Interviewer: The target is a ribosomal protein S18 acetylase RimI-like enzyme from Nocardiopsis.

Its sequence: MSTRSFGVRIRPAVPEDAEEIERIRIAGWRTAYRGILPDAVLDSLVPRAARHAERIRDPRGTGDAVALLDGRPAGWIAYGPARDDDVPTGTAEIYGCYVDPAAQRLGVGRLLMAEALGVLGDRAPVVLWVLRENTPARRFYRRVGFAPDGRECRLETDLLPADAEVFEVRYRRGAGPA

The starting minibinder: PPEWARLFEEAFGGEPALGEFLERFAEMVRRRHGPEARRRFDRRLAEVVRRQAPSGDPEALADAAFREHLAFLASLS

The two are predicted to dock like this:
């Protein structure tokens, strides 16, 4: 019999989390986007812990939270003001949400989402972008109250050629009752 | 212990990780809004567990608890 420790905690990120956050982000990309993004792109990912630490230290309206499993970061969510200009004023965005595979069966993604949405409040909508072919993530976002809002765009990143045929779908969770 | 924990053990006792997940939602309420708010959320969570118990579906319970957590926070503002 395996004894599992379930010390799951959620807290705001601190700059000292940056190396583990970058590990989680890269592992999340490599797990979720294998077969959707080119292998060369996934294999070229490098940690940017110093940049991440600086953003956490001086967030400028953004936020990061980590899920700790047995005292160690195992999940991460980032959020802040929406970057799109075709959404209502005050709209927020989930920039990314990634959970280590070992922690996925413990509901960590829902805990991270609850933390972010609790901080963002319900006075304005929240949007996120998800790869069109990432069926598991799209299913998760629908379960936590998001739905496609009709916008699709070519994924724009330095990691891809400008003519790459990789698309994202915007999902939206509406504002709660006033 | 709160009533939802007893109800949870009866219907979902084979899922200790899910029990910790529910406890985390209650503790998030306590941290943000204090122990009285947590006691009120515990009562709502008991209703959630009771409603989901016939299904025995851990995923449905996790979804329902998430929705109840956000609804409870909205009711405080």
């Amino acid at each position: 019999m395996s004894t599992r420790s379930f010390g799951v905690r959620i807290r705001p990120a601190v700059p000292e989390d940056a190396e583990e956050i970058e590990r989680i982000r890269i592992a999340g990309w490599r797990t979720a986007y294998r077969g959707i993004l080119p292998d060369a792109v996934l294999d070229s990912l490098v940690p940017r812990a110093a940049r991440h630490a600086e953003r956490i230290r001086d967030p400028r309206g953004t936020g990061d939270a980590v899920a700790l499993l047995d005292g160690r970061p195992a999940g991460w969510i980032a959020y802040g003001p929406a970057r799109d200009d075709d959404v209502p004023t005050g709209t927020a965005e989930i920039y990314g949400c990634y959970v280590d595979p070992a922690a996925q069966r413990l509901g960590v993604g829902r805990l991270l989402m609850a933390e972010a949405l609790g901080v963002l409040g319900d006075r304005a909508p929240v949007v996120l972008w998800v790869l069109r072919e990432n069926t598991p993530a799209r299913r998760f976002y629908r379960r936590v109250g998001f739905a496609p809002d009709g916008r699709e765009c070519r994924l724009e990143t330095d990691l891809l050629p400008a003519d790459a045929e990789v698309f994202e779908v915007r999902y939206r969770r509406g504002a709660g009752p006033a | 212990p709160p009533e939802w924990a007893r109800l949870f053990e009866e219907a979902f006792g084979g899922e200790p990780a899910l029990g910790e997940f529910l406890e985390r939602f209650a503790e998030m309420v306590r941290r943000r809004h204090g122990p009285e708010a947590r006691r009120r959320f515990d009562r709502r969570l008991a209703e959630v567990v009771r409603r989901q118990a016939p299904s025995g579906d851990p995923e449905a319970l996790a979804d329902a608890a998430f929705r109840e957590h956000l609804a409870f926070l909205a009711s405080l503002s």

Designer: Nothing here is measured; every structure and every effect on binding is a model's prediction.

Interviewer: The first trial is E20->N/A62->Y. The binder's E20, in helix 2, rests against target F6, and its A62, in helix 4, against target R110. Would skipping this pair mean missing a better binder?

Designer: Yes, predicted binding is far better, so it becomes the current lead. N20 only grazes target V8, while Y62 covers target G107 as well as R110. The ring may fill space beside the glycine, but either mutation could be responsible.

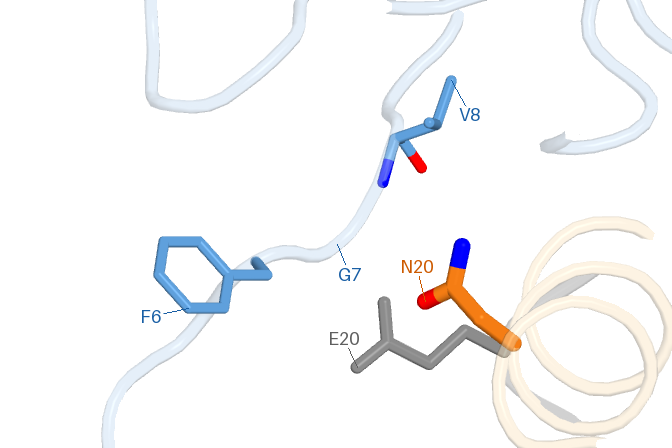
E20->N, with the old side chain gray, the new one orange, and target F6, G7 and V8 blue. Here and below, any dashes link polar atoms that lie close in one sampled model; the text follows the consensus of the predictions, so the two can differ.

Interviewer: Binder A17 touches target L106, and Y62 lies against target G107 and R110. What does A17->D/Y62->F do to affinity?

Designer: It sharply lowers predicted affinity, and no reliable bound arrangement emerges. I suspect the charge placed beside a hydrophobic leucine more than the lost hydroxyl, though this trial doesn't separate them.

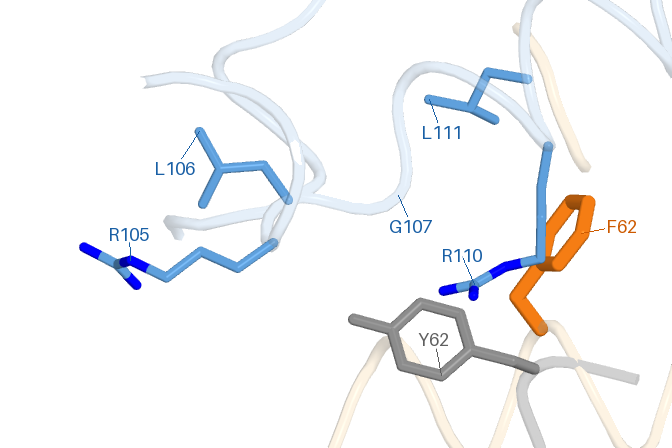
Y62->F near target L106, G107 and R110.

Interviewer: Binder R32, in helix 2, forms a salt bridge with target E115. After R32->Y, does binding go down?

Designer: Yes, it is predicted to fall a long way. The model cannot place the variant confidently, plausibly because a neutral ring cannot replace that charge pair.

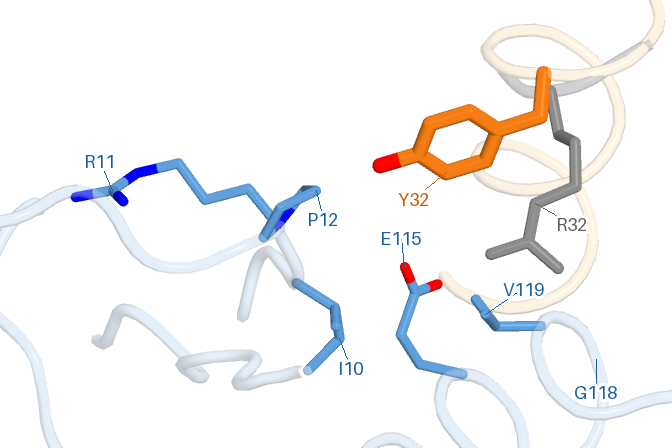
R32->Y overlaid on the earlier pose, near target E115, G118 and V119.

Interviewer: Binder E59, in helix 4, pairs with target R110 and R143. Would E59->Y be preferred over the current lead?

Designer: No, the current lead is expected to bind far better. The variant has no trustworthy pose, and the likely cost is taking a negative partner away from those arginines.

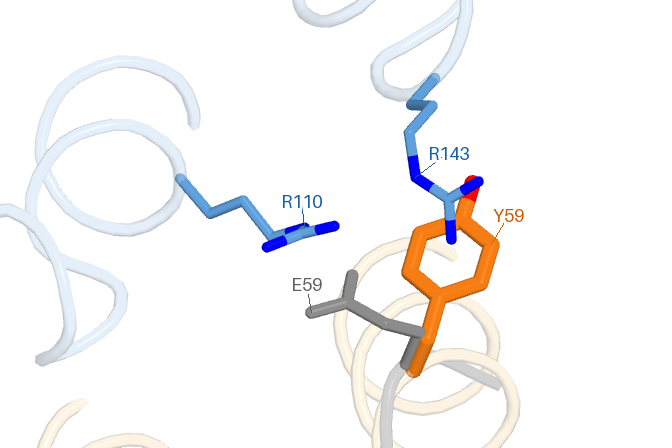
E59->Y overlaid on the earlier pose, with target R110 and R143.

Interviewer: Binder L70, further along helix 4, meets target L117. Would L70->W bind more weakly or more strongly?

Designer: Much more weakly, the model predicts, with no dependable complex to inspect. Tryptophan may be too bulky to sit against this part of the target helix.

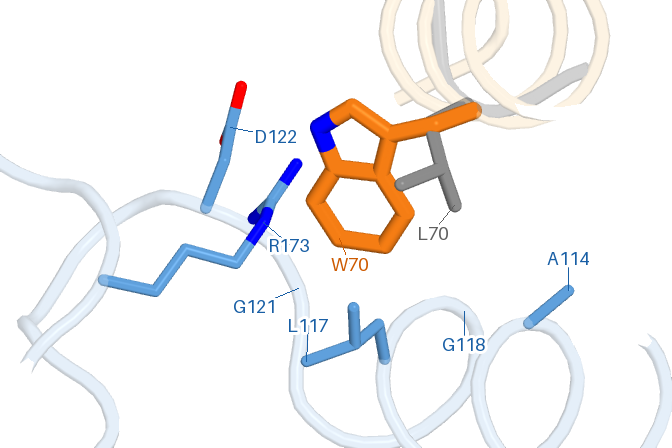
L70->W overlaid on the earlier pose, near target A114, L117 and R173.

Interviewer: Binder F21, in helix 2, nestles against target G107, R110 and L111. Would leaving out F21->W cost us a better binder?

Designer: No, drop it; computed binding declines steeply and the placement becomes uncertain. The site probably fits a phenyl ring too closely to accept the larger indole.

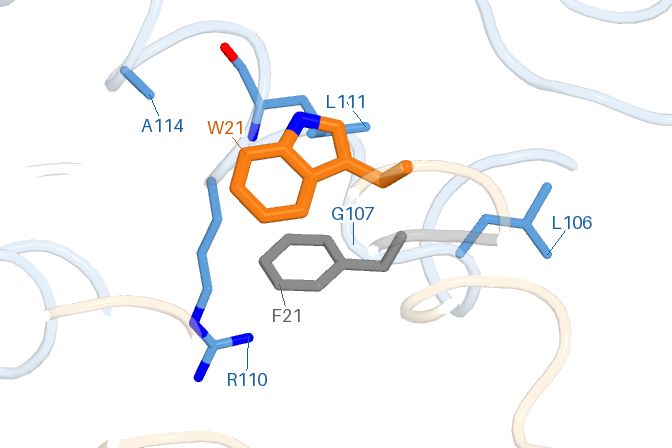
F21->W overlaid on the earlier pose, with target G107, R110 and L111.

Interviewer: R32->V/E59->T replaces the binder arginine paired with target E115 and the glutamate paired with target R110 and R143. Tell me what that does to affinity.

Designer: Predicted affinity drops greatly, and the binder finds no convincing pose. Both mutations remove salt bridges and put beta-branched residues into helices, which generally disfavor them. Their separate costs are unknown.

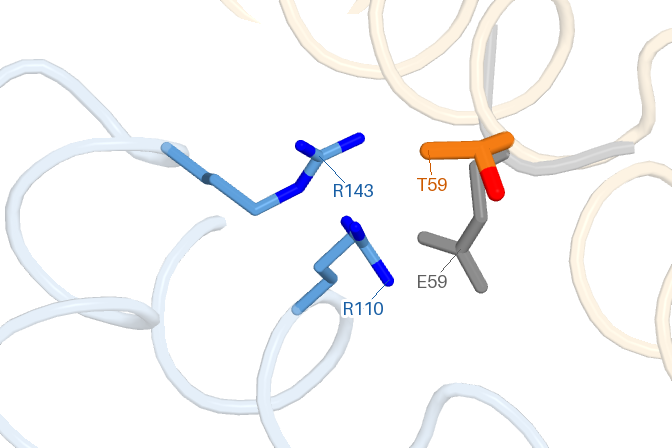
E59->T overlaid on the earlier pose, with target R110 and R143.

Interviewer: Binder R24, in helix 2, leans on target L111. Does binding fall after R24->E?

Designer: No, it is predicted to rise greatly, and this becomes the current lead. E24 keeps L111, adds target V8 and R9, and hydrogen bonds to the backbone of target I10. Binder M28 now reaches I10 too, and binder L70 reaches target A114, although binder R31 ends up near the like-charged R9. An acid probably suits this strand because it can accept a backbone hydrogen bond beside a positive residue.

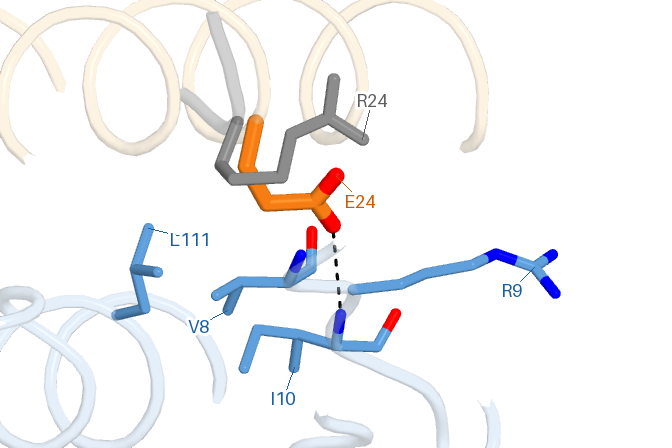
R24->E with target V8, R9, I10 and L111.

Interviewer: Binder F66, in helix 4, sits among target R110, M113, A114 and V144. Would F66->Y be the better choice for engaging the target?

Designer: No, the current lead has better predicted binding. Y66 keeps those neighbors and adds a hydrogen bond to the V144 backbone, while binder Y62 gains one to the backbone of target G107. But binder F21 trades target R110 for V8 and L106, and binder A17 loses L106. Accommodating the hydroxyl may shift the interface at a cost the new bonds don't repay.

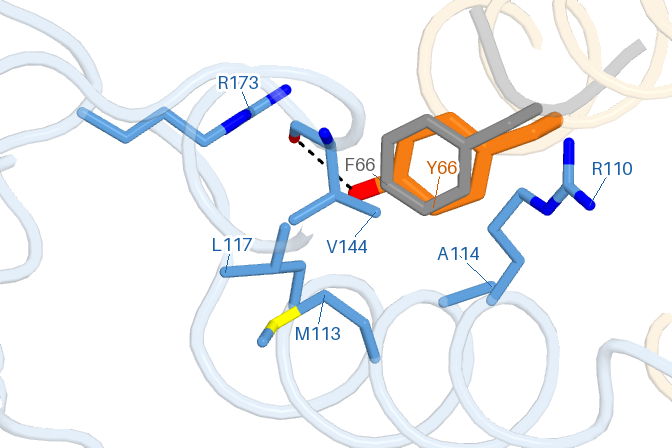
F66->Y among target R110, M113, A114 and V144.

Interviewer: Binder R67, in helix 4, has no consistent contact with the target. Is R67->N weaker or stronger?

Designer: Probably neither; the predictions are roughly equal, so R67 stays. N67 just brushes target R173, which suggests a peripheral position.

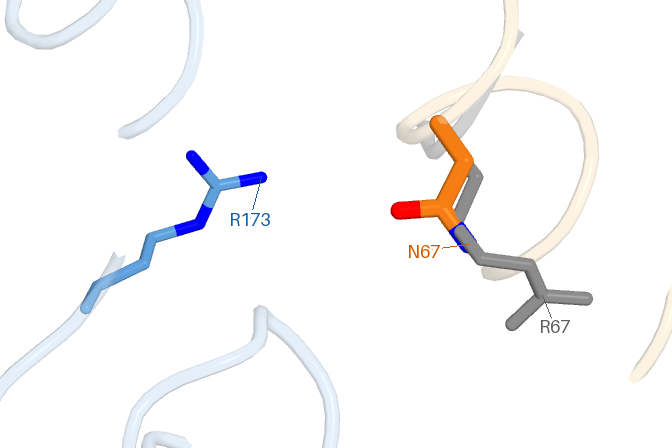
R67->N beside target R173.

Interviewer: Y62->L replaces the binder ring lying against target G107 and R110. Would passing it over mean missing a better binder?

Designer: No, it is predicted to bind about the same, and Y62 stays. L62 keeps only R110. Binder N20 gains a hydrogen bond to target S5, and F21 exchanges target R110 for F6 and V8, while binder A17 and M28 lose target L106 and I10, respectively. These shifts may cancel. The tyrosine looks dispensable, which adds to my suspicion of A17->D earlier.

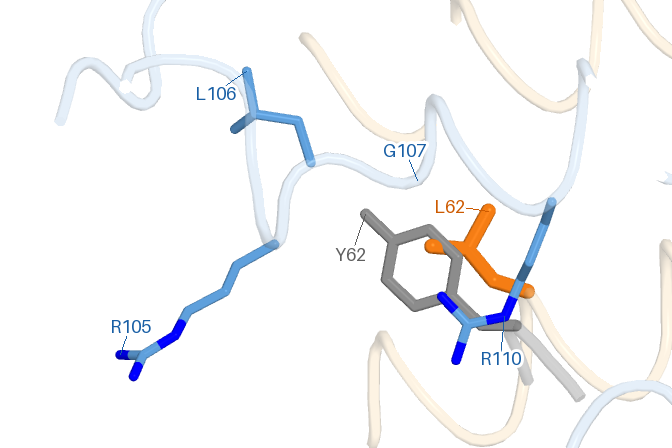
Y62->L near target G107 and R110.

Interviewer: Binder F25, in helix 2, contacts target L111 and A114. How does F25->L affect affinity?

Designer: It raises predicted affinity, making this the current lead. L25 touches only L111, and binder L70 also loses target A114, so the contacts don't explain the gain. Perhaps a smaller side chain relieves crowding.

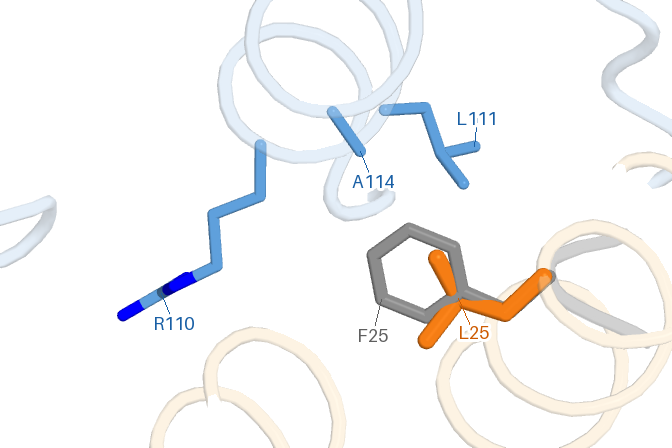
F25->L with target R110, L111 and A114.

Interviewer: Binder E24 touches target V8, R9 and L111 and hydrogen bonds to the I10 backbone. Does binding go down with E24->D?

Designer: Yes, steeply, according to the model. D24 retains V8 and L111 but loses R9 and the hydrogen bond, and binder Y62 slips off target G107. The charge is unchanged, so glutamate's extra reach appears to matter.

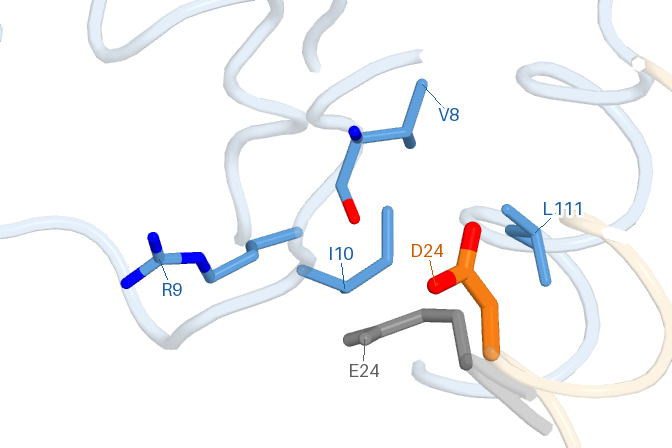
E24->D with target V8, R9, I10 and L111.

Interviewer: E24->W/M28->H changes that same glutamate along with binder M28, which lies against target I10, A114 and E115. Would you prefer it to the current lead?

Designer: No, its predicted binding is far worse, with no reliable pose. Tryptophan cannot accept glutamate's hydrogen bond, and histidine is more polar and less flexible than methionine. Either could be at fault.

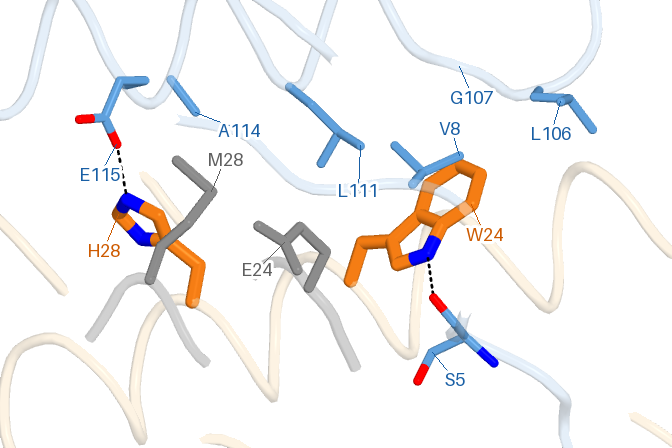
E24->W/M28->H near target V8, L111, A114 and E115.

Interviewer: In the current lead, N20 touches target F6 and G7 and hydrogen bonds to the F6 backbone, while L70 meets target L117. Would N20->V/L70->V bind more weakly or more strongly?

Designer: Probably neither; modelled binding is about level, so the current lead stands. V20 gives up the hydrogen bond but lies against target F6, G7 and V8, while V70 only skims target L117 and R173. Both mutations may be tolerated, or one may offset the other.

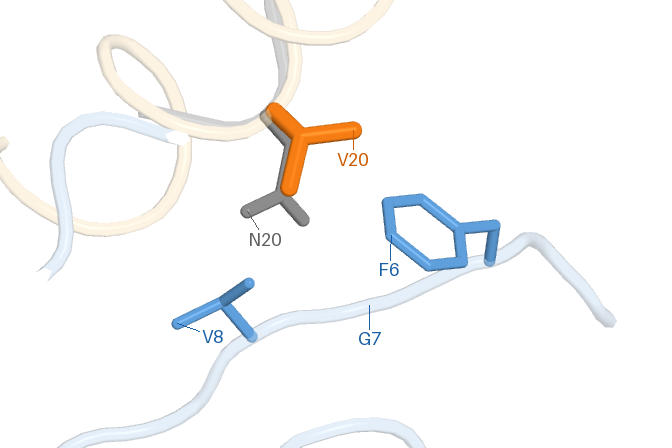
N20->V with target F6, G7 and V8.

Interviewer: Which design comes out best overall?

Designer: The one carrying E20->N/R24->E/F25->L/A62->Y. It is predicted to bind far better than the start, with a confidently modelled interface.

Its sequence: PPEWARLFEEAFGGEPALGNFLEELAEMVRRRHGPEARRRFDRRLAEVVRRQAPSGDPEALYDAAFREHLAFLASLS

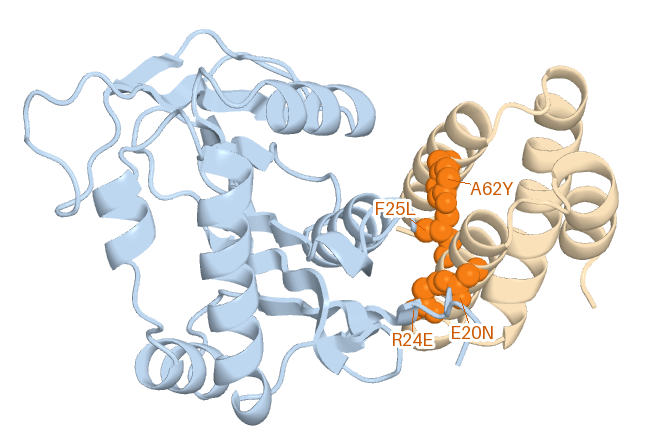
The final complex, with the target pale blue, the binder pale orange, and side chains that differ from the start as orange spheres.

Interviewer: What does this target want from a binder?

Designer: The predictions favor a hydrophobic center on binder helices 2 and 4, with F21, L25, M28, F66 and L70 covering the target from G107 to L117. They prefer phenylalanine to tryptophan at 21 and to tyrosine at 66, and leucine to phenylalanine at 25 and to tryptophan at 70.

Around that center, they favor matched charges: binder R32 against target E115, and binder E59 and D63 against target R110 and R143, though D63 is never varied. The clearest preference is glutamate at binder position 24, long enough to reach the backbone of target I10.

Binder positions 62 and 67 allow some variety, with tyrosine or leucine serving at 62, and position 20 may too. The predictions argue against removing the salt bridges, shortening or reversing the charge at 24, crowding the center with larger rings and, less certainly, putting an acid at 17 beside target L106.